Side-chain recognition between an antibody Fv and a Bacillales cytoplasmic protein

Target sequence: MFFSKKQKLRREYDEKLVGLIKGAKQDLDDIQHLEGIADDFELSTIAQKKIAESKYFYLFKEARIRKVLIK

Starting antibody: VH: QVQLVESGGGVVQPGRSLRLSCAASGFTDDINPMHWVRQAPGKGLEWVALIFFGGSIKYYSDSVKGRFTISRDNSKNTLYLQLKSLRPDDTAVYYCVGPEGDTFSFAFAHWGQGTLVTVSS VL: DIQMTQSPSSLSASIGDRVTITCRASRHIDNDLNWYQHKPGRAPKLLIYEASNLQAGVPSRFSGSGSGTDFTFTISSLQPEDFATYYCQQDDDFRSAFGGGTKVDIK

The site was largely helical, with a nonpolar patch around Ile21, Phe60 and loop residue Ile70, and basic Lys61, Arg64 and Lys67 beside it. Antibody residues carry H: (heavy) or L: (light) and are numbered sequentially along each chain; unprefixed residues belong to the target. All structures and outcomes were model predictions, and experiments might disagree.

1. H:F104Y, in CDR-H3, was predicted to bind worse than the starting design. H:Phe104 had nestled among Val18, Ile21, Phe60, Ala63, Arg64, Val68 and Ile70, its backbone hydrogen-bonded to Arg64. The variant could not be placed reliably, but such greasy surroundings plausibly suited a hydroxyl poorly. The starting design remained the current lead.

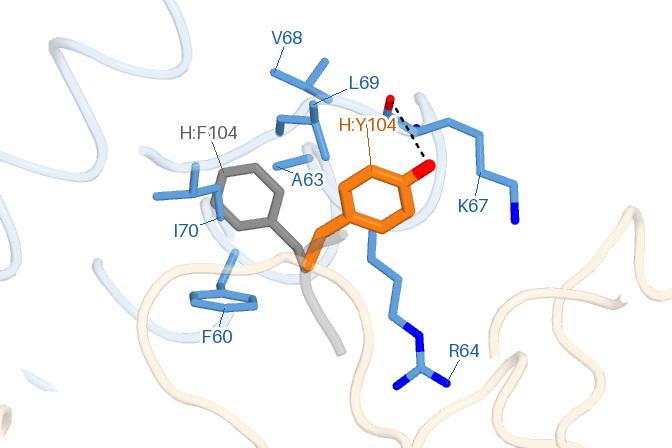
H:F104Y near target Phe60, Arg64 and Ile70, with the old side chain gray, the new one orange and target residues blue. In every panel, a dashed line is a polar contact in that particular model; the text follows the consensus of the predictions, so the two can differ.

2. The predicted effect of H:D29F/H:I57S/L:D92N was negative. H:Asp29 in CDR-H1 had rested against Ile70, H:Ile57 in CDR-H2 against Leu28, Asp29 and Gln32, and L:Asp92 in CDR-L3 had paired with Lys61. Lost nonpolar surface or lost charge may have mattered, but the modelled complex was too uncertain to tell, and the swaps were dropped.

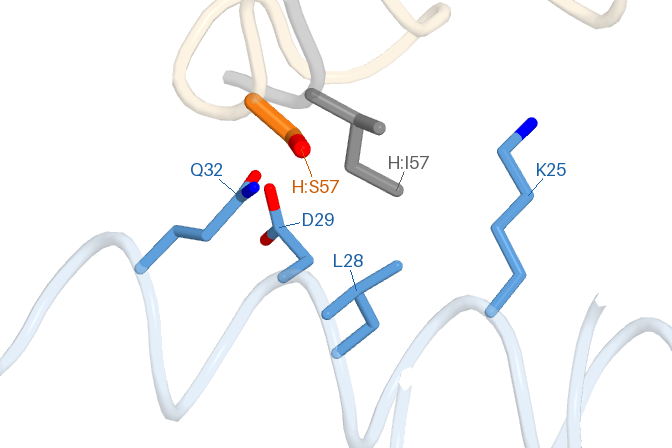
H:I57S laid onto the earlier pose, with target Lys25, Leu28, Asp29 and Gln32.

3. H:Y59N/H:T103M left predicted affinity about level. In CDR-H2, the shorter asparagine lost the hydrogen bond from H:Tyr59 to Glu53; in CDR-H3, methionine only grazed the target loop, as threonine had. The antibody moved, gaining a salt bridge from H:Asp30 to Lys25 while losing one from L:Asp30 to Lys61. Gains and losses perhaps cancelled, and neither swap was kept.

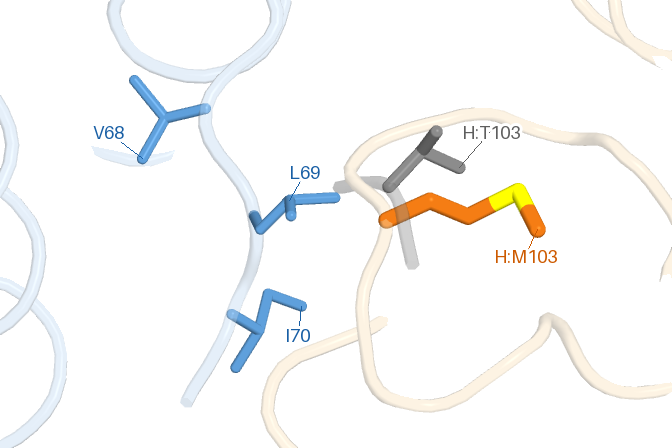
H:T103M beside target Val68, Leu69 and Ile70.

4. H:D102S/L:D93T/L:F94T scored much like the current lead, which stayed. H:Asp102 in CDR-H3 had bonded to Ile70 backbone to backbone, a link serine could in principle retain. In CDR-L3, L:Asp93 had skimmed Phe57, and L:Phe94 had lain against Tyr56 and Phe57. With no dependable structure for the variant, the tie was weak evidence of tolerance.

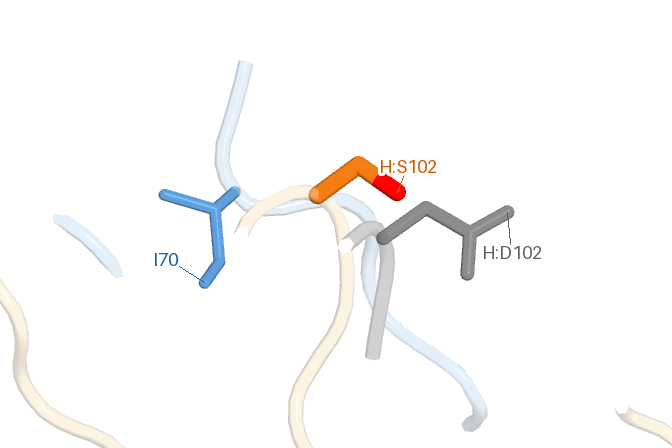
H:D102S beside target Ile70.

5. L:F94I alone made no clear difference to predicted binding and was not retained. Isoleucine held on to Phe57 but lost Tyr56, while Lys61 exchanged its salt bridge with L:Asp30 for a backbone hydrogen bond from L:Asp92. An aromatic ring seemed dispensable here in this arrangement.

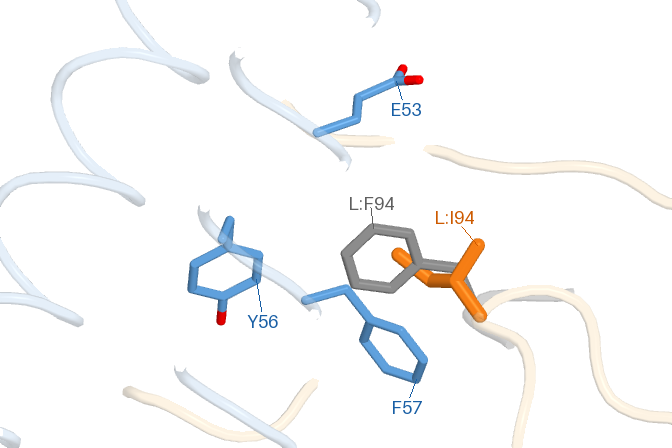
L:F94I with target Glu53, Tyr56 and Phe57.

6. H:G101V/L:F94V was inferior by the score and was discarded. H:Gly101 in CDR-H3 had only brushed Ile70, and the variant's position was unresolved. Since isoleucine had been tolerated in place of L:Phe94, suspicion fell on replacing the glycine, whose flexibility the loop may have needed, although neither swap was isolated.

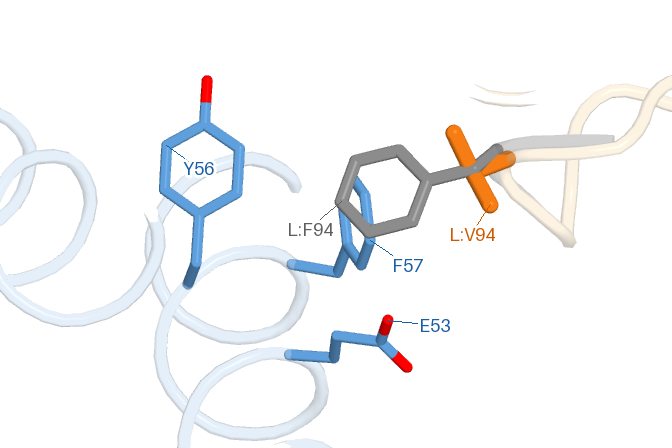
L:F94V with target Glu53, Tyr56 and Phe57.

7. With H:I31V/H:F104H, predicted affinity hardly moved. Valine in CDR-H1 kept Ile70 but gave up Lys22 and Phe60, and the more polar histidine left the phenylalanine's pocket for Ile65. The antibody resettled, bringing H:Asn32 to Arg64 and H:Pro33 to Phe60. This different fit may have offset the vacated pocket, but the swaps were not adopted.

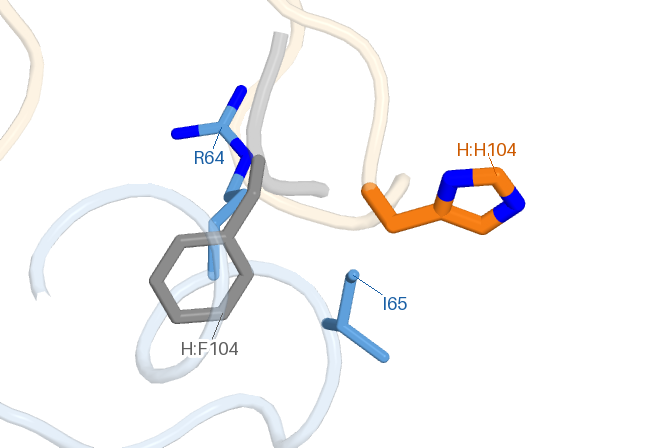
H:F104H with target Arg64 and Ile65, the old binder laid onto the new pose.

8. H:I57M was predicted to bind about as well as the current lead and was set aside. The flexible methionine kept Leu28 and Gln32, including the backbone hydrogen bond to Gln32, and traded Asp29 for Lys25 and Tyr56. Neighboring H:Ser56 lost its hydrogen bond to Asp29. Either nonpolar side chain appeared adequate.

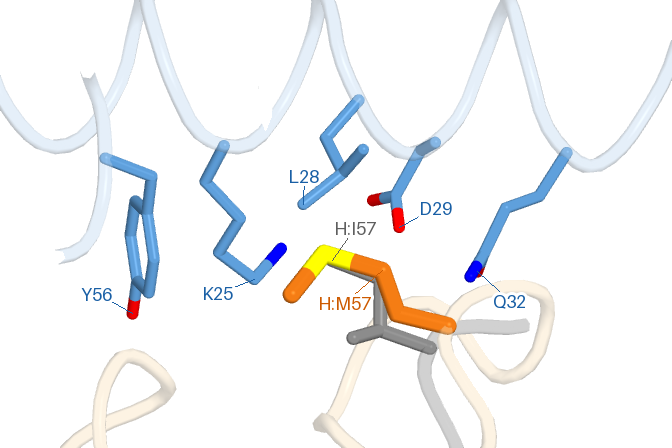
H:I57M among target Lys25, Leu28, Asp29, Gln32 and Tyr56.

9. The predicted effect of L:D93A was neutral. Aspartate and alanine alike made only glancing contact with Phe57, suggesting that the carboxylate contributed little there. The current lead was unchanged.

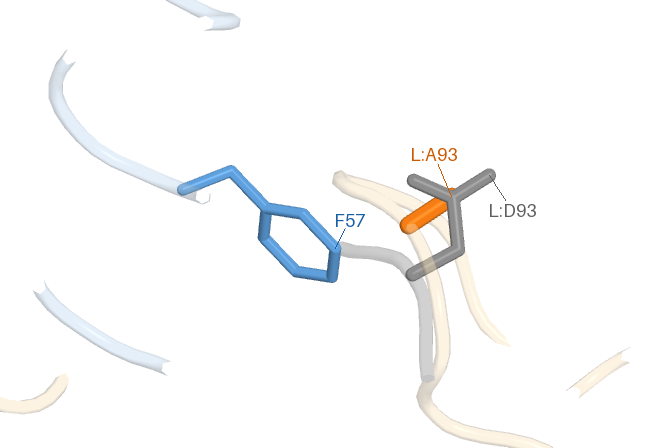
L:D93A beside target Phe57.

10. H:S56Y, in CDR-H2, was predicted to bind far more tightly and became the current lead. Serine had hydrogen-bonded to Asp29; tyrosine instead lay against Lys49 and Lys50, whose long aliphatic stems suit an aromatic ring, and its backbone bonded to Glu53. The antibody shifted, so that H:Asn32 and H:Pro33 met Phe60 and the H:Ile31 backbone bonded to target Tyr56. Contacts from H:Asp29 to Ile70 and H:Ile57 to Leu28 disappeared, as did the H:Tyr59 bond to Glu53. The gain probably reflected this whole reseating as well as the ring itself.

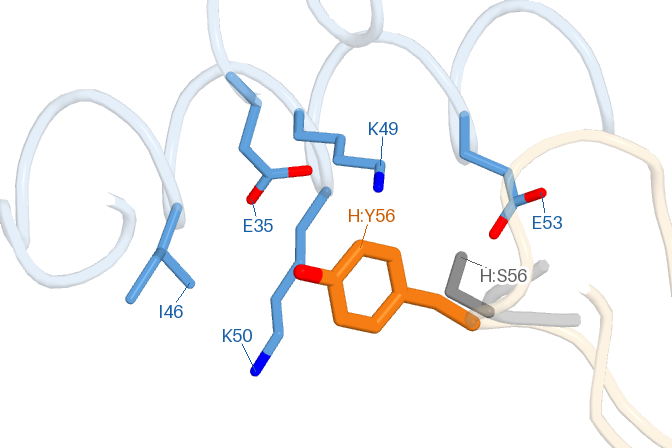
H:S56Y with target Ile46, Lys49, Lys50 and Glu53, the old binder laid onto the new pose.

11. Predicted affinity decreased sharply with H:I57S/H:A109D/L:D92N, and the set was rejected. H:Ile57 had by now lain against Glu53 and Phe57, its backbone bonded to Glu53; serine retained only Phe57. L:Asn92 lost the backbone bond that aspartate had made to Arg64. Position H:109 in CDR-H3 stayed clear of the target, so any effect there was presumably indirect. H:I57S and L:D92N had also both appeared in step 2, and their effects remained inseparable.

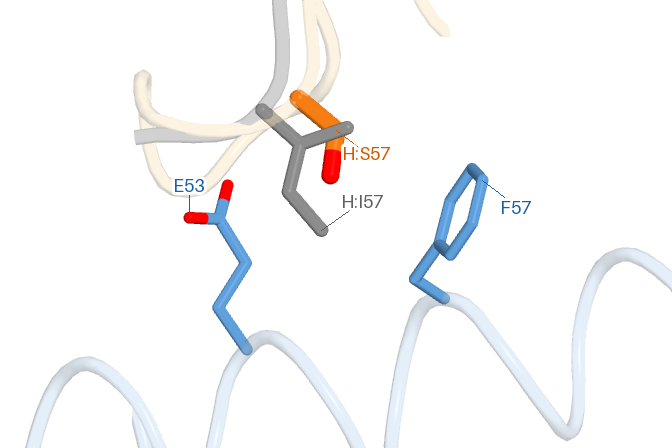
H:I57S with target Glu53 and Phe57.

12. L:F94Y was neither superior nor inferior by the score, so phenylalanine stayed. Tyrosine kept Phe57 and Arg64 and exchanged Lys61 for Phe60, while H:Tyr56 picked up Ile46. A hydroxyl was apparently acceptable here, unlike at H:104.

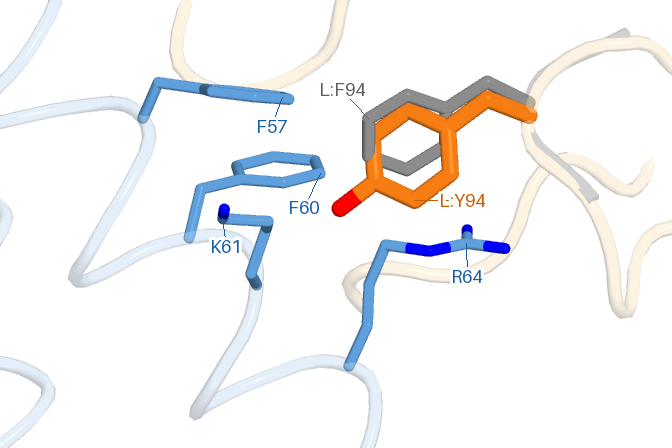
L:F94Y among target Phe57, Phe60, Lys61 and Arg64.

13. L:E50Y/L:D93G was predicted to bind better and was carried forward. In CDR-L2, glutamate had scarcely reached Lys67 in this pose, whereas tyrosine settled against it. L:Gly93 formed a backbone hydrogen bond to Arg64, which aspartate had only skirted, perhaps because glycine allowed the loop to adjust. Close fit seemed worth more than loosely placed negative charge, though the credit could not be divided.

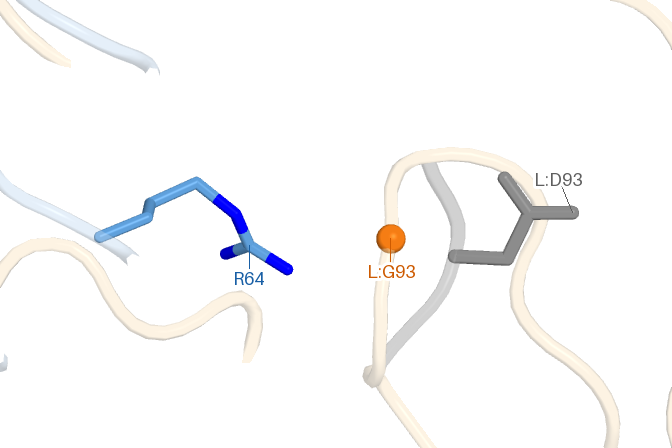
L:D93G beside target Arg64.

14. H:G101N/H:F104H had a strongly negative predicted effect and was dropped. H:Gly101 had lain at the edge of Ile70, and H:Phe104 had filled the nonpolar pocket. No trustworthy complex emerged. Histidine probably suited that pocket poorly, but it had been tolerated with a changed pose in step 7, so losing the glycine may also have been costly.

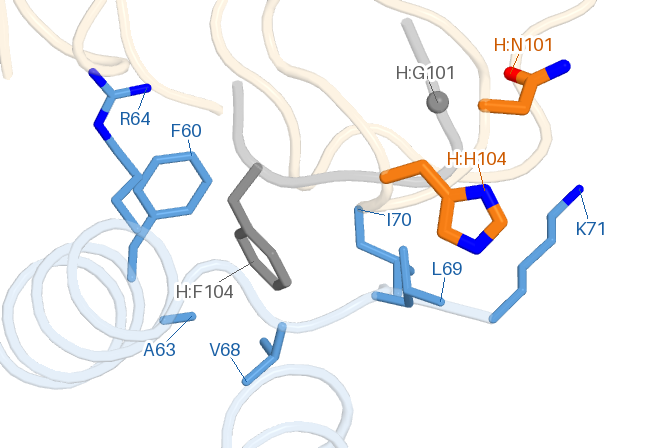
H:F104H and H:G101N laid onto the earlier pose, with target Phe60, Arg64, Val68 and Ile70.

15. H:F52Y/H:Y56P/H:S105T was predicted to bind much more weakly, leaving the current lead in place. Proline lacked both the aromatic ring and a backbone NH, and it met Gln32 instead of Lys49, Lys50 and Glu53. H:Tyr52 in CDR-H2 kept target Tyr56 and Phe57 but lost Phe60, while H:Thr105 in CDR-H3 remained peripheral. The antibody slid, regaining some starting contacts. Undoing step 10 was a likely cause, though not an isolated one.

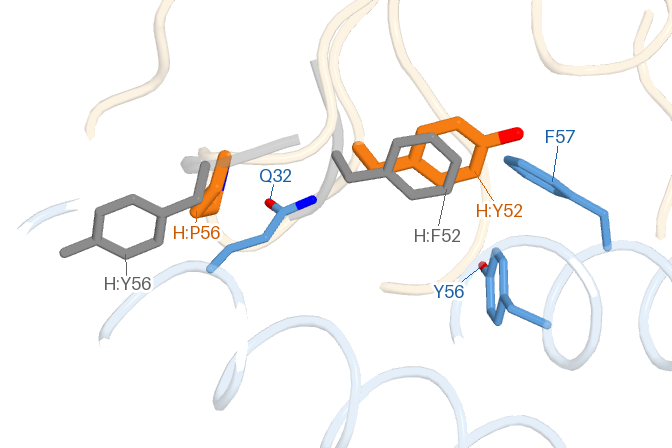
H:Y56P and H:F52Y with target Gln32, Tyr56 and Phe57, the old binder laid onto the new pose.

16. H:I31L produced no appreciable change in predicted affinity and was not kept at this step. Leucine preserved Lys22, Ile70 and the backbone bond to target Tyr56, and exchanged Phe60 for Lys25. The two isomers seemed to offer equivalent nonpolar surface.

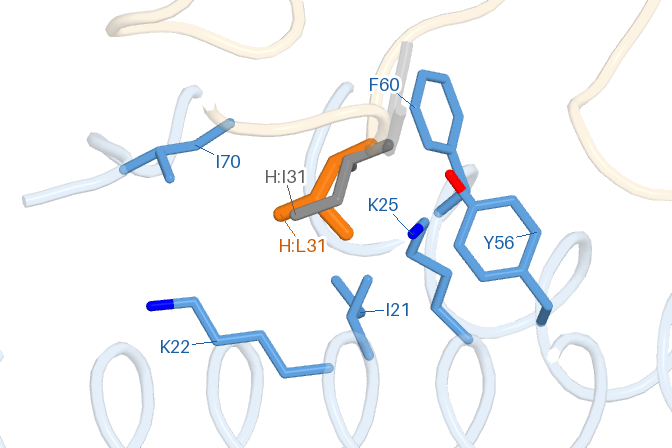
H:I31L among target Ile21, Lys22, Lys25, Tyr56, Phe60 and Ile70.

17. Predicted affinity increased with H:D30Y/H:I31L/H:D102N, which became the current lead. H:Tyr30 in CDR-H1 only brushed Lys25, much as aspartate had. H:Leu31 moved from Phe60 and Ile70 toward Ile21 and Lys25, keeping Lys22 and the bond to Tyr56. H:Asn102 retained the backbone link to Ile70 but lost a salt bridge to Lys71. Leucine alone had been neutral, so the other swaps or the combination presumably mattered; the contacts did not explain how.

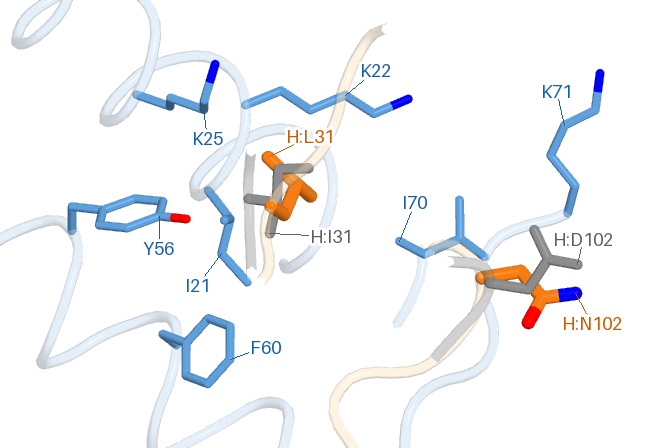
H:I31L and H:D102N with target Ile21, Lys22, Lys25, Tyr56, Ile70 and Lys71.

The best design overall carried H:D30Y/H:I31L/H:S56Y/H:D102N/L:E50Y/L:D93G. It was predicted to bind far better than the start, with a confidently modelled interface.

Final antibody: VH: QVQLVESGGGVVQPGRSLRLSCAASGFTDYLNPMHWVRQAPGKGLEWVALIFFGGYIKYYSDSVKGRFTISRDNSKNTLYLQLKSLRPDDTAVYYCVGPEGNTFSFAFAHWGQGTLVTVSS VL: DIQMTQSPSSLSASIGDRVTITCRASRHIDNDLNWYQHKPGRAPKLLIYYASNLQAGVPSRFSGSGSGTDFTFTISSLQPEDFATYYCQQDDGFRSAFGGGTKVDIK

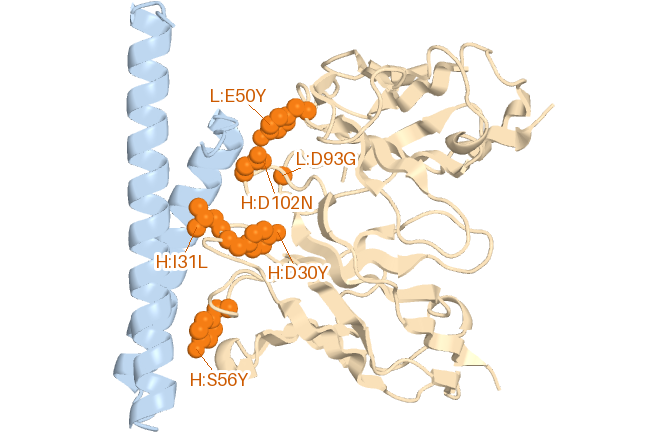
The final complex, with the target pale blue, the binder pale orange and side chains that differ from the start as orange spheres.

The predictions favored a binder with phenylalanine at H:104, filling the pocket around Ile21, Phe60 and Ile70, and tyrosine at H:56, lying against Lys49 and Lys50. Nonpolar residues covered the surface between them: leucine or isoleucine at H:31, and H:Phe52, H:Ile57 and L:Phe94 around Phe57, with some latitude at the last two. Backbone hydrogen bonds secured Glu53 through CDR-H2, Ile70 through H:102, and Arg64 through H:104, L:91 and L:93. Tyrosine at L:50 against Lys67 was favored together with glycine at L:93.

The predictions argued against a hydroxyl on the H:104 ring and, less certainly because the swaps came in groups, against replacing H:Gly101, proline at H:56, and serine at H:57 with asparagine at L:92. Although the site was rich in lysine, both later predicted gains came with the removal of acidic residues, and L:Asp32 still paired with Lys67. The models thus favored well-placed charge, close nonpolar fit and backbone bonding over added negative charge for its own sake.